# Nanobody substitutions at the surface of a Myxococcia CBS domain protein

The nanobody covered a surface made largely of loops on its target, a CBS domain-containing protein from Myxococcia. One part was an extended segment bearing an exposed tryptophan, and another was a neighbouring loop of aspartate and arginine residues. All structures and binding outcomes described here were computed, and none was measured experimentally.

Target sequence: MTPVLVRHIMSSPVVTFFAEQTLPHAEDVMRFKHHRHLPVIDDDNRLVGLITHRDLLRAQPSTLIGLSESERRARQADVRVDQIMERQIWTVGLETLASVAGCTLLDHKYGCLPVVDDDRRLVGIVTERDYLRFAIKMLQLHDPDGVMPT

Starting nanobody: QVQLVESGGGLVQAGGSLRLSCAVSGRTSSIIDMGWFRQAPGKEREFVATITRSGGYALYADSVKGRFTISRDTAKNMVFLQMNSLKIEDTALYYCAVVTIGGVPKIGSDEGFDYWGQGTQVTVSS

Backbone model:
Amino acid sequence: MTPVLVRHIMSSPVVTFFAEQTLPHAEDVMRFKHHRHLPVIDDDNRLVGLITHRDLLRAQPSTLIGLSESERRARQADVRVDQIMERQIWTVGLETLASVAGCTLLDHKYGCLPVVDDDRRLVGIVTERDYLRFAIKMLQLHDPDGVMPT
Amino acid sequence: QVQLVESGGGLVQAGGSLRLSCAVSGRTSSIIDMGWFRQAPGKEREFVATITRSGGYALYADSVKGRFTISRDTAKNMVFLQMNSLKIEDTALYYCAVVTIGGVPKIGSDEGFDYWGQGTQVTVSS
Repeated sequence: MTPVLVRHIMSSPVVTFFAEQTLPHAEDVMRFKHHRHLPVIDDDNRLVGLITHRDLLRAQPSTLIGLSESERRARQADVRVDQIMERQIWTVGLETLASVAGCTLLDHKYGCLPVVDDDRRLVGIVTERDYLRFAIKMLQLHDPDGVMPT
Repeated sequence: QVQLVESGGGLVQAGGSLRLSCAVSGRTSSIIDMGWFRQAPGKEREFVATITRSGGYALYADSVKGRFTISRDTAKNMVFLQMNSLKIEDTALYYCAVVTIGGVPKIGSDEGFDYWGQGTQVTVSS
């Protein structure tokens, strides 16, 4: 039986950010595209960071209470992604066992794991949703005929 | 089955330089990331530098940026750490470590490295 690897279940292509992009832009992408985690890459497509929804919440300190949205965004317009991003990031490779990556998601309570190649270039992301999708496919293999995986 | 042997440690005056070497043997074709880590007495082991398989991308701890340079010779399965402008705070046992294919490394951390050397002592005196 051939093992299931990260490359078999991961999501690609991935919505990414560059380090010099700003906090309001990251907020907009997460808000309108419903992403909770955004990988940050350099000009060579190498992973340099990760922005989480929690990072965006930390950028809204209580001292901003009472400001309009436009005033808050103006105060944050010079805050670059690289000033707030997480730099110590668990990663997996294309050949990592899917079970190992799944345990890593559970153990560290991450919502995602960036998938990198041998030179740290971002090639995908694996999420809890990917495991749910995989689990549904496996359940469907035991279902009566005619159920199409989505 | 990968073995790592560090060398090049010793005693050096502050402001001086040392070059550490790590010879890697065994199943070296499975190695992707290589790195240097250090542990001072009574402290936790900390990240110093890593380099990718191709040697095209290196990552450094903030405390050593601009002073240390990691490099590798892929043909000889060696990794090096050139340490310049050494400070008393750089005194530590320095370890070489590698990540193999299928591993789960944490970028910027010693977590997830599969194989480790025994270390080489660097002592920086005033």

Both chains were numbered sequentially, without an antibody numbering scheme. In the starting model, the nanobody's CDR3 ran along target residues Gln88 to Val92, while CDR1 and CDR2 met target Asp118, Asp119 and Arg120. Every substitution was in the nanobody, and each variant was built on and compared with the baseline, the best design up to that point.

## 1. Pro105Gly

Pro105, in CDR3, formed main-chain hydrogen bonds with target Thr91. With glycine there, predicted affinity was much lower, and no reliable binding pose emerged. Glycine allows the backbone far more freedom than proline, which may have loosened the segment that pairs with the target.

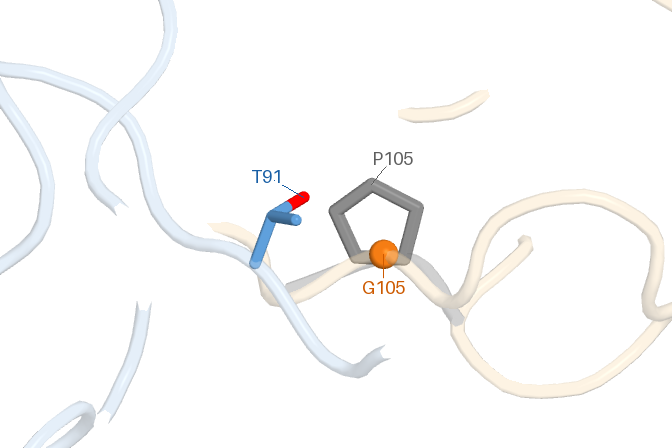
Pro105Gly near target Thr91, with the old side chain in gray, the new one in orange and target residues in blue. The close-ups each come from a single predicted structure, whose polar contacts are dashed; the discussion ignores those that don't recur across predictions.

## 2. Lys106Arg

Lys106 of CDR3 lay against target Gln88, Ile89 and Trp90. Arginine was predicted to be advantageous and entered the baseline. It retained these contacts and added a hydrogen bond to the backbone of target Gln88. Its flat guanidinium group probably suited the site by donating that bond while keeping the positive charge and the packing against the tryptophan.

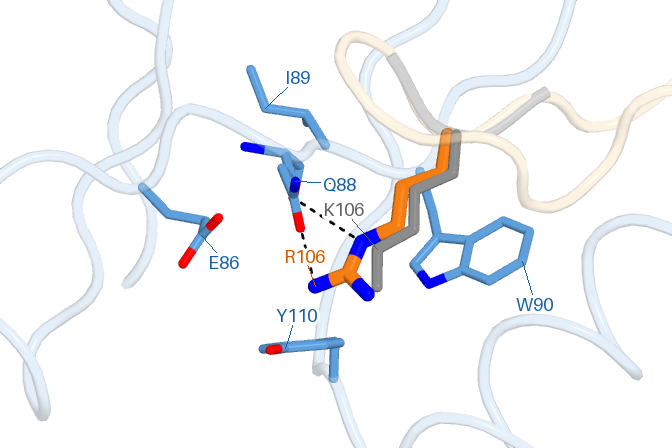
Lys106Arg with target Glu86, Gln88, Ile89, Trp90 and Tyr110.

## 3. Thr50His, Thr52His and Pro105Val

In CDR2, Thr50 hydrogen-bonded to target Arg120, and Thr52 both touched and hydrogen-bonded to target Asp119. Pro105 paired with target Thr91. Computed binding fell sharply, and the complex could not be modelled with confidence. Two imidazole rings may have crowded the target's charged loop, although the three substitutions were not separated.

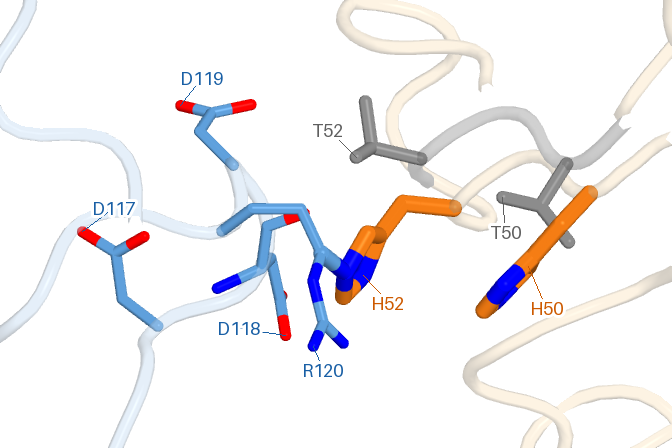
Thr52His and Thr50His beside target Asp117, Asp118, Asp119 and Arg120.

## 4. Gly103Ala, Pro105Val and Glu111Ala

Within CDR3, Gly103 only grazed target Thr91, Val92, Gly93 and Thr96, Pro105 bonded to target Thr91, and Glu111 rested on target Trp90. Predicted binding was stronger, and all three substitutions were carried forward.

Ala103 remained peripheral, Val105 preserved the main-chain bonds, and Ala111 still touched the tryptophan, while nanobody Arg106 lost its packing on target Ile89. The contacts did not explain the gain, and no single substitution could be credited. Proline was evidently not essential at position 105, where the β-branched valine may also have supported an extended backbone. This pointed to the histidines as the likelier problem in variant 3.

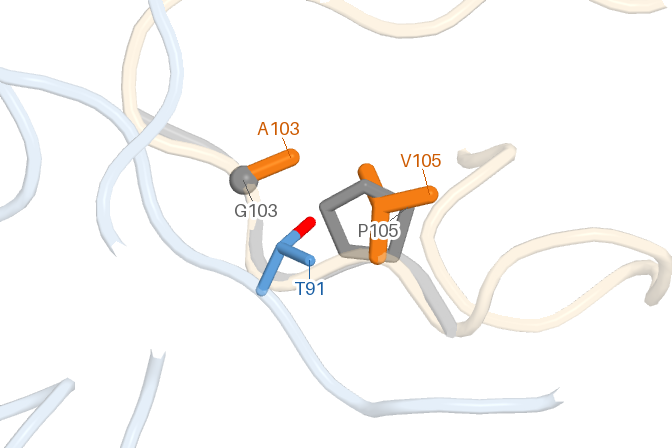
Pro105Val and Gly103Ala near target Thr91.

## 5. Ile107Thr

Ile107 of CDR3 paired its backbone with that of target Ile89 and packed against target Ile89, Thr91 and Arg120. Predicted affinity was lower with threonine, so isoleucine stayed. Thr107 kept the backbone pairing and the arginine contact, and gained hydrogen bonds to the main chain of target Arg87 and Ile89. However, it no longer packed on Ile89 or Thr91, suggesting that nonpolar contact was worth more here than added polar bonds.

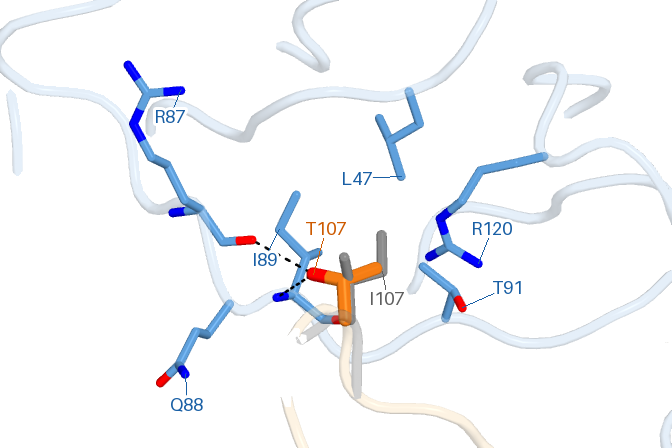
Ile107Thr among target Leu47, Arg87, Gln88, Ile89, Thr91 and Arg120.

## 6. Thr52Ser, Arg106Pro and Ile107Tyr

Thr52 bonded to target Asp119, Arg106 engaged target Gln88 and Trp90, and Ile107 contacted target Ile89, Thr91 and Arg120. The combination was predicted to be severely damaging and gave no dependable pose. Proline removed the arginine's hydrogen-bonding group, tyrosine may have been too large, and serine lacked threonine's methyl group. Any of these could have contributed.

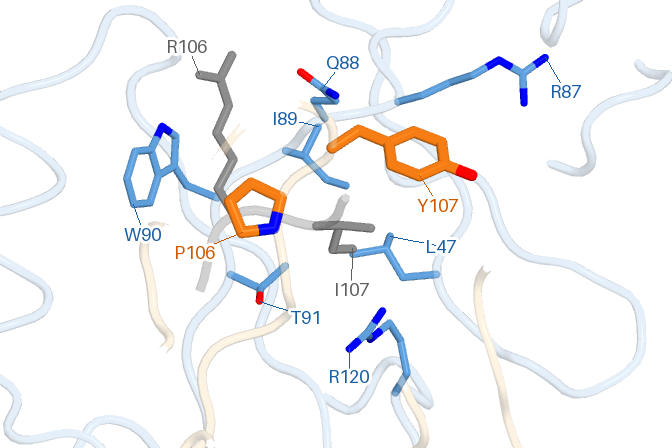
Ile107Tyr and Arg106Pro, overlaid on the baseline pose, with target Leu47, Arg87 to Thr91 and Arg120.

## 7. Thr52Asp

Thr52 sat against target Asp119 and hydrogen-bonded to it. Aspartate made predicted binding far weaker, leaving the nanobody's placement uncertain. Exchanging a hydroxyl for a carboxylate probably removed a hydrogen-bond donor and brought like charges together.

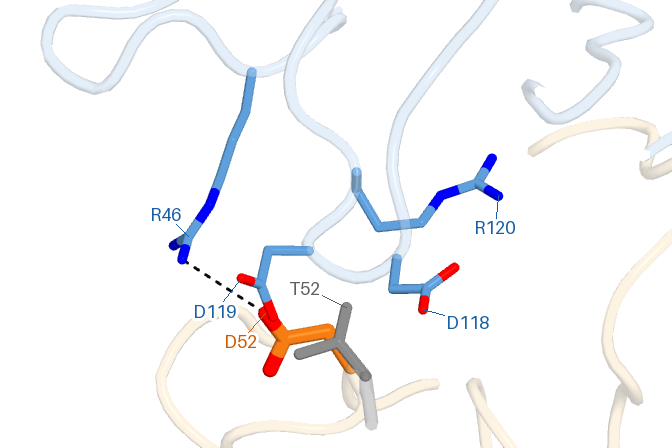
Thr52Asp with target Arg46, Asp118, Asp119 and Arg120.

## 8. Gly56Glu

Gly56, in CDR2, made only marginal contact with target Arg46. Computed binding went up with glutamate, and this variant became the baseline. Glu56 was also barely in contact with the arginine and formed no salt bridge, so direct contacts did not account for the gain. Longer-range attraction between the opposite charges was one possible cause.

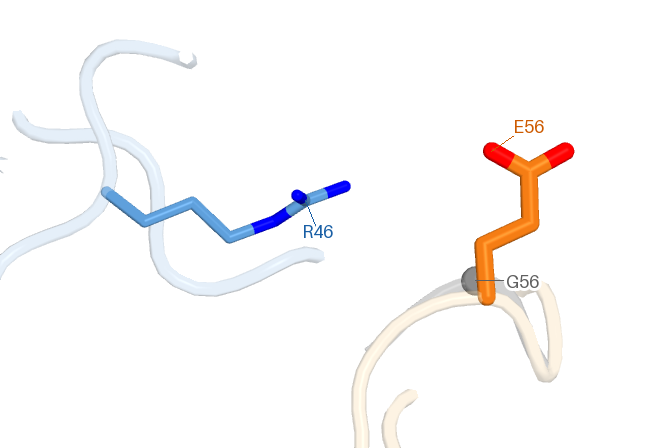
Gly56Glu near target Arg46.

## 9. Ala103Trp, Val105Asn and Ile107Ala

Ala103 skirted target Thr91 to Gly93 and Thr96, while Val105 and Ile107 paired with the backbone of target Thr91 and Ile89, respectively. Ile107 also packed on target Thr91 and Arg120. Together, the substitutions were predicted to be strongly deleterious, and no credible complex was obtained. Added bulk at 103, weaker strand preference at 105 and lost packing at 107 were all plausible causes.

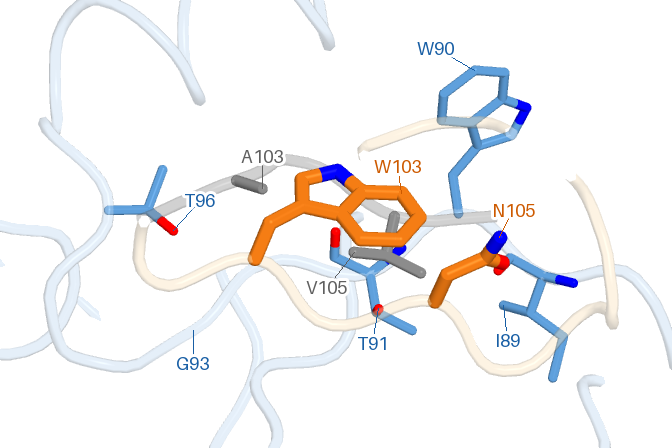
Ala103Trp and Val105Asn, overlaid on the baseline pose, with target Ile89, Trp90, Thr91, Gly93 and Thr96.

## 10. Ser54Leu

Ser54 of CDR2 hydrogen-bonded to target Asp119 through both its backbone and its side chain. Leucine lowered predicted affinity greatly, and the model did not settle on a trustworthy pose. A bulky hydrocarbon could not replace the hydroxyl and probably left the target carboxylate poorly satisfied.

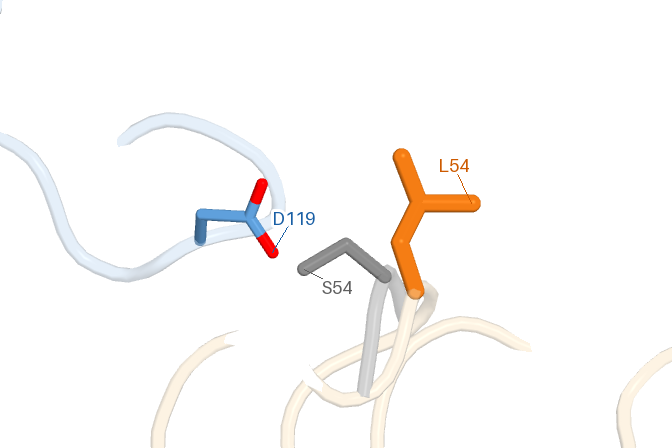
Ser54Leu, overlaid on the baseline pose, beside target Asp119.

## 11. Glu56Arg, Ile107Thr and Gly108Ala

Glu56 lay close to target Arg46, Ile107 contacted target Ile89, Thr91 and Arg120, and the backbone of Gly108 in CDR3 bonded to target Gln88. Computed binding went down steeply, with no reliable pose. Ile107Thr alone had been less costly on an earlier baseline, so repulsion from the target arginine or a methyl group at 108 may have added to the loss.

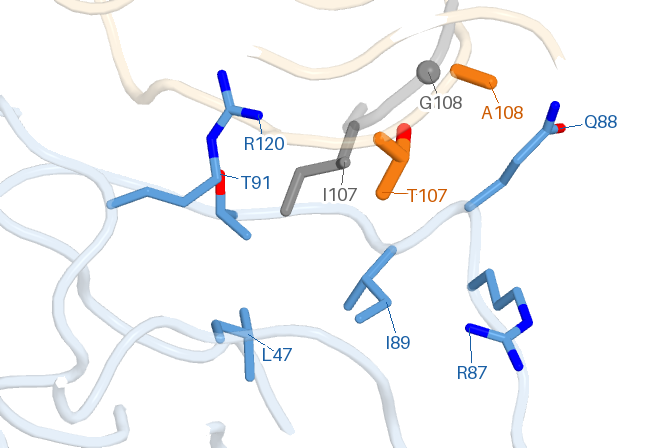
Ile107Thr and Gly108Ala, overlaid on the baseline pose, with target Leu47, Arg87, Gln88, Ile89, Thr91 and Arg120.

## 12. Gly102Leu

The backbone of Gly102, in CDR3, hydrogen-bonded to target Thr96. Leucine was predicted to be highly damaging, and the binding mode became uncertain. This part of the loop may have needed a conformation, or a closeness to the target, that a large side chain prevented.

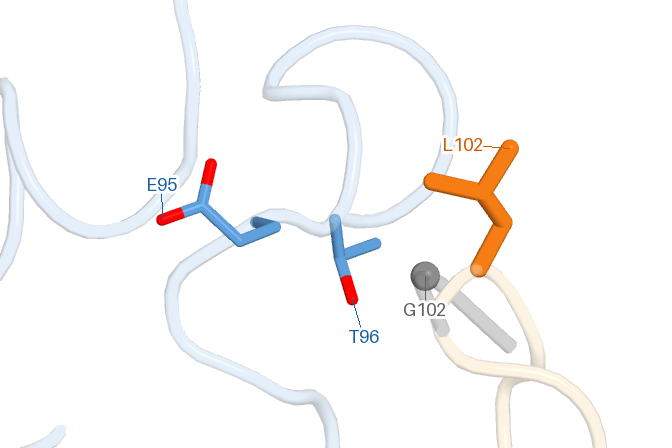
Gly102Leu near target Glu95 and Thr96.

## 13. Arg53Ser

Arg53 of CDR2 lay against target Asp118 and formed a salt bridge with it. Predicted binding was much weaker with serine. Ser53 scarcely reached the aspartate, and neighbouring Ser54 lost its backbone bond to target Asp119. The salt bridge therefore appeared to help position CDR2 as well as to complement the target's charge.

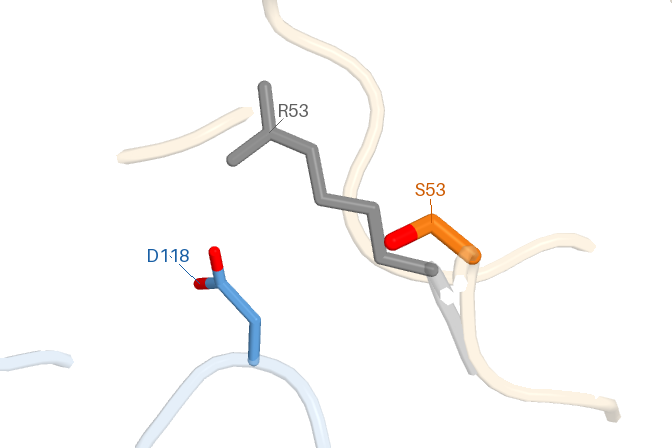
Arg53Ser with target Asp118.

## 14. Thr50Arg

In this baseline, Thr50 only brushed target Arg120. Arginine was predicted to be strongly deleterious. Arg50 found no consistent partner on the target, and the nanobody lost both the salt bridge from Asp33 in CDR1 to target Arg120 and the bond from Gly108 to target Gln88. A long, positive side chain may have crowded or repelled the target arginine.

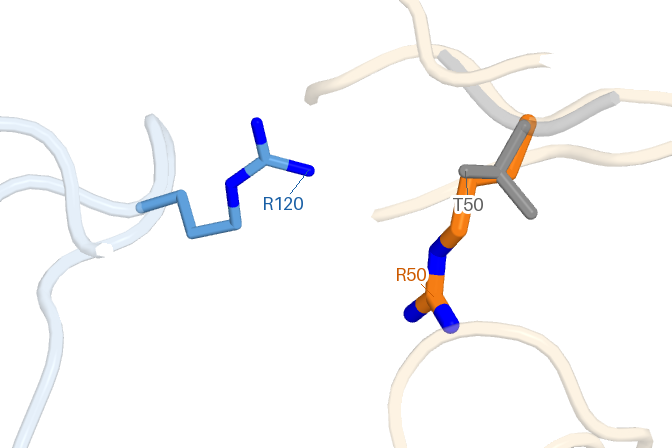
Thr50Arg near target Arg120.

## 15. Gly108Ser

Gly108 formed a backbone hydrogen bond with target Gln88. Computed binding went down with serine, and glycine was retained. The bond persisted and nanobody Ile107 gained packing on target Ile89, so the contacts offered no explanation. A backbone conformation better suited to glycine was one possibility.

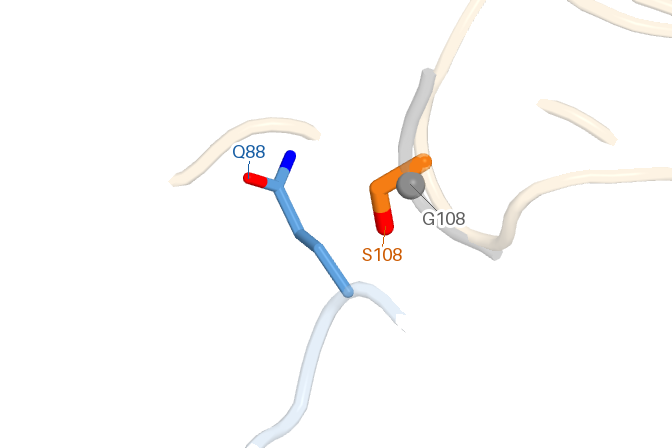
Gly108Ser beside target Gln88.

## The best design and the target's preferences

Variant 8 was the best design overall, carrying Gly56Glu, Gly103Ala, Pro105Val, Lys106Arg and Glu111Ala. Its predicted binding was much stronger than that of the starting nanobody, although the modelled interface was only moderately certain.

Final nanobody: QVQLVESGGGLVQAGGSLRLSCAVSGRTSSIIDMGWFRQAPGKEREFVATITRSGEYALYADSVKGRFTISRDTAKNMVFLQMNSLKIEDTALYYCAVVTIGAVVRIGSDAGFDYWGQGTQVTVSS

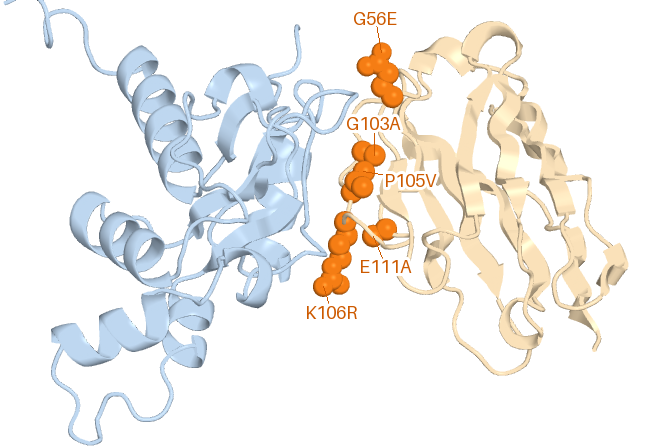
The final complex, with the target in pale blue, the nanobody in pale orange and side chains that differ from the start as orange spheres.

Along the target's extended segment, the predictions favored a CDR3 that paired its backbone with target Ile89 and Thr91. Suitable nanobody residues were valine or proline at 105, arginine at 106 against target Gln88 and Trp90, and nonpolar isoleucine at 107, with glycines at 102 and 108. Alanines at 103 and 111 were favored only as part of a combination with Val105.

At the charged loop, the predictions favored complementary partners: nanobody Arg53 for target Asp118, and the small hydroxyl side chains of Thr52 and Ser54 for target Asp119. Nanobody Asp33 paired with target Arg120, though it was never varied, and glutamate at 56 was preferred to glycine near target Arg46. The predictions argued against glycine at 105, threonine at 107, serine at 53 or 108, negative charge at 52, and bulky side chains at 50, 54 or 102.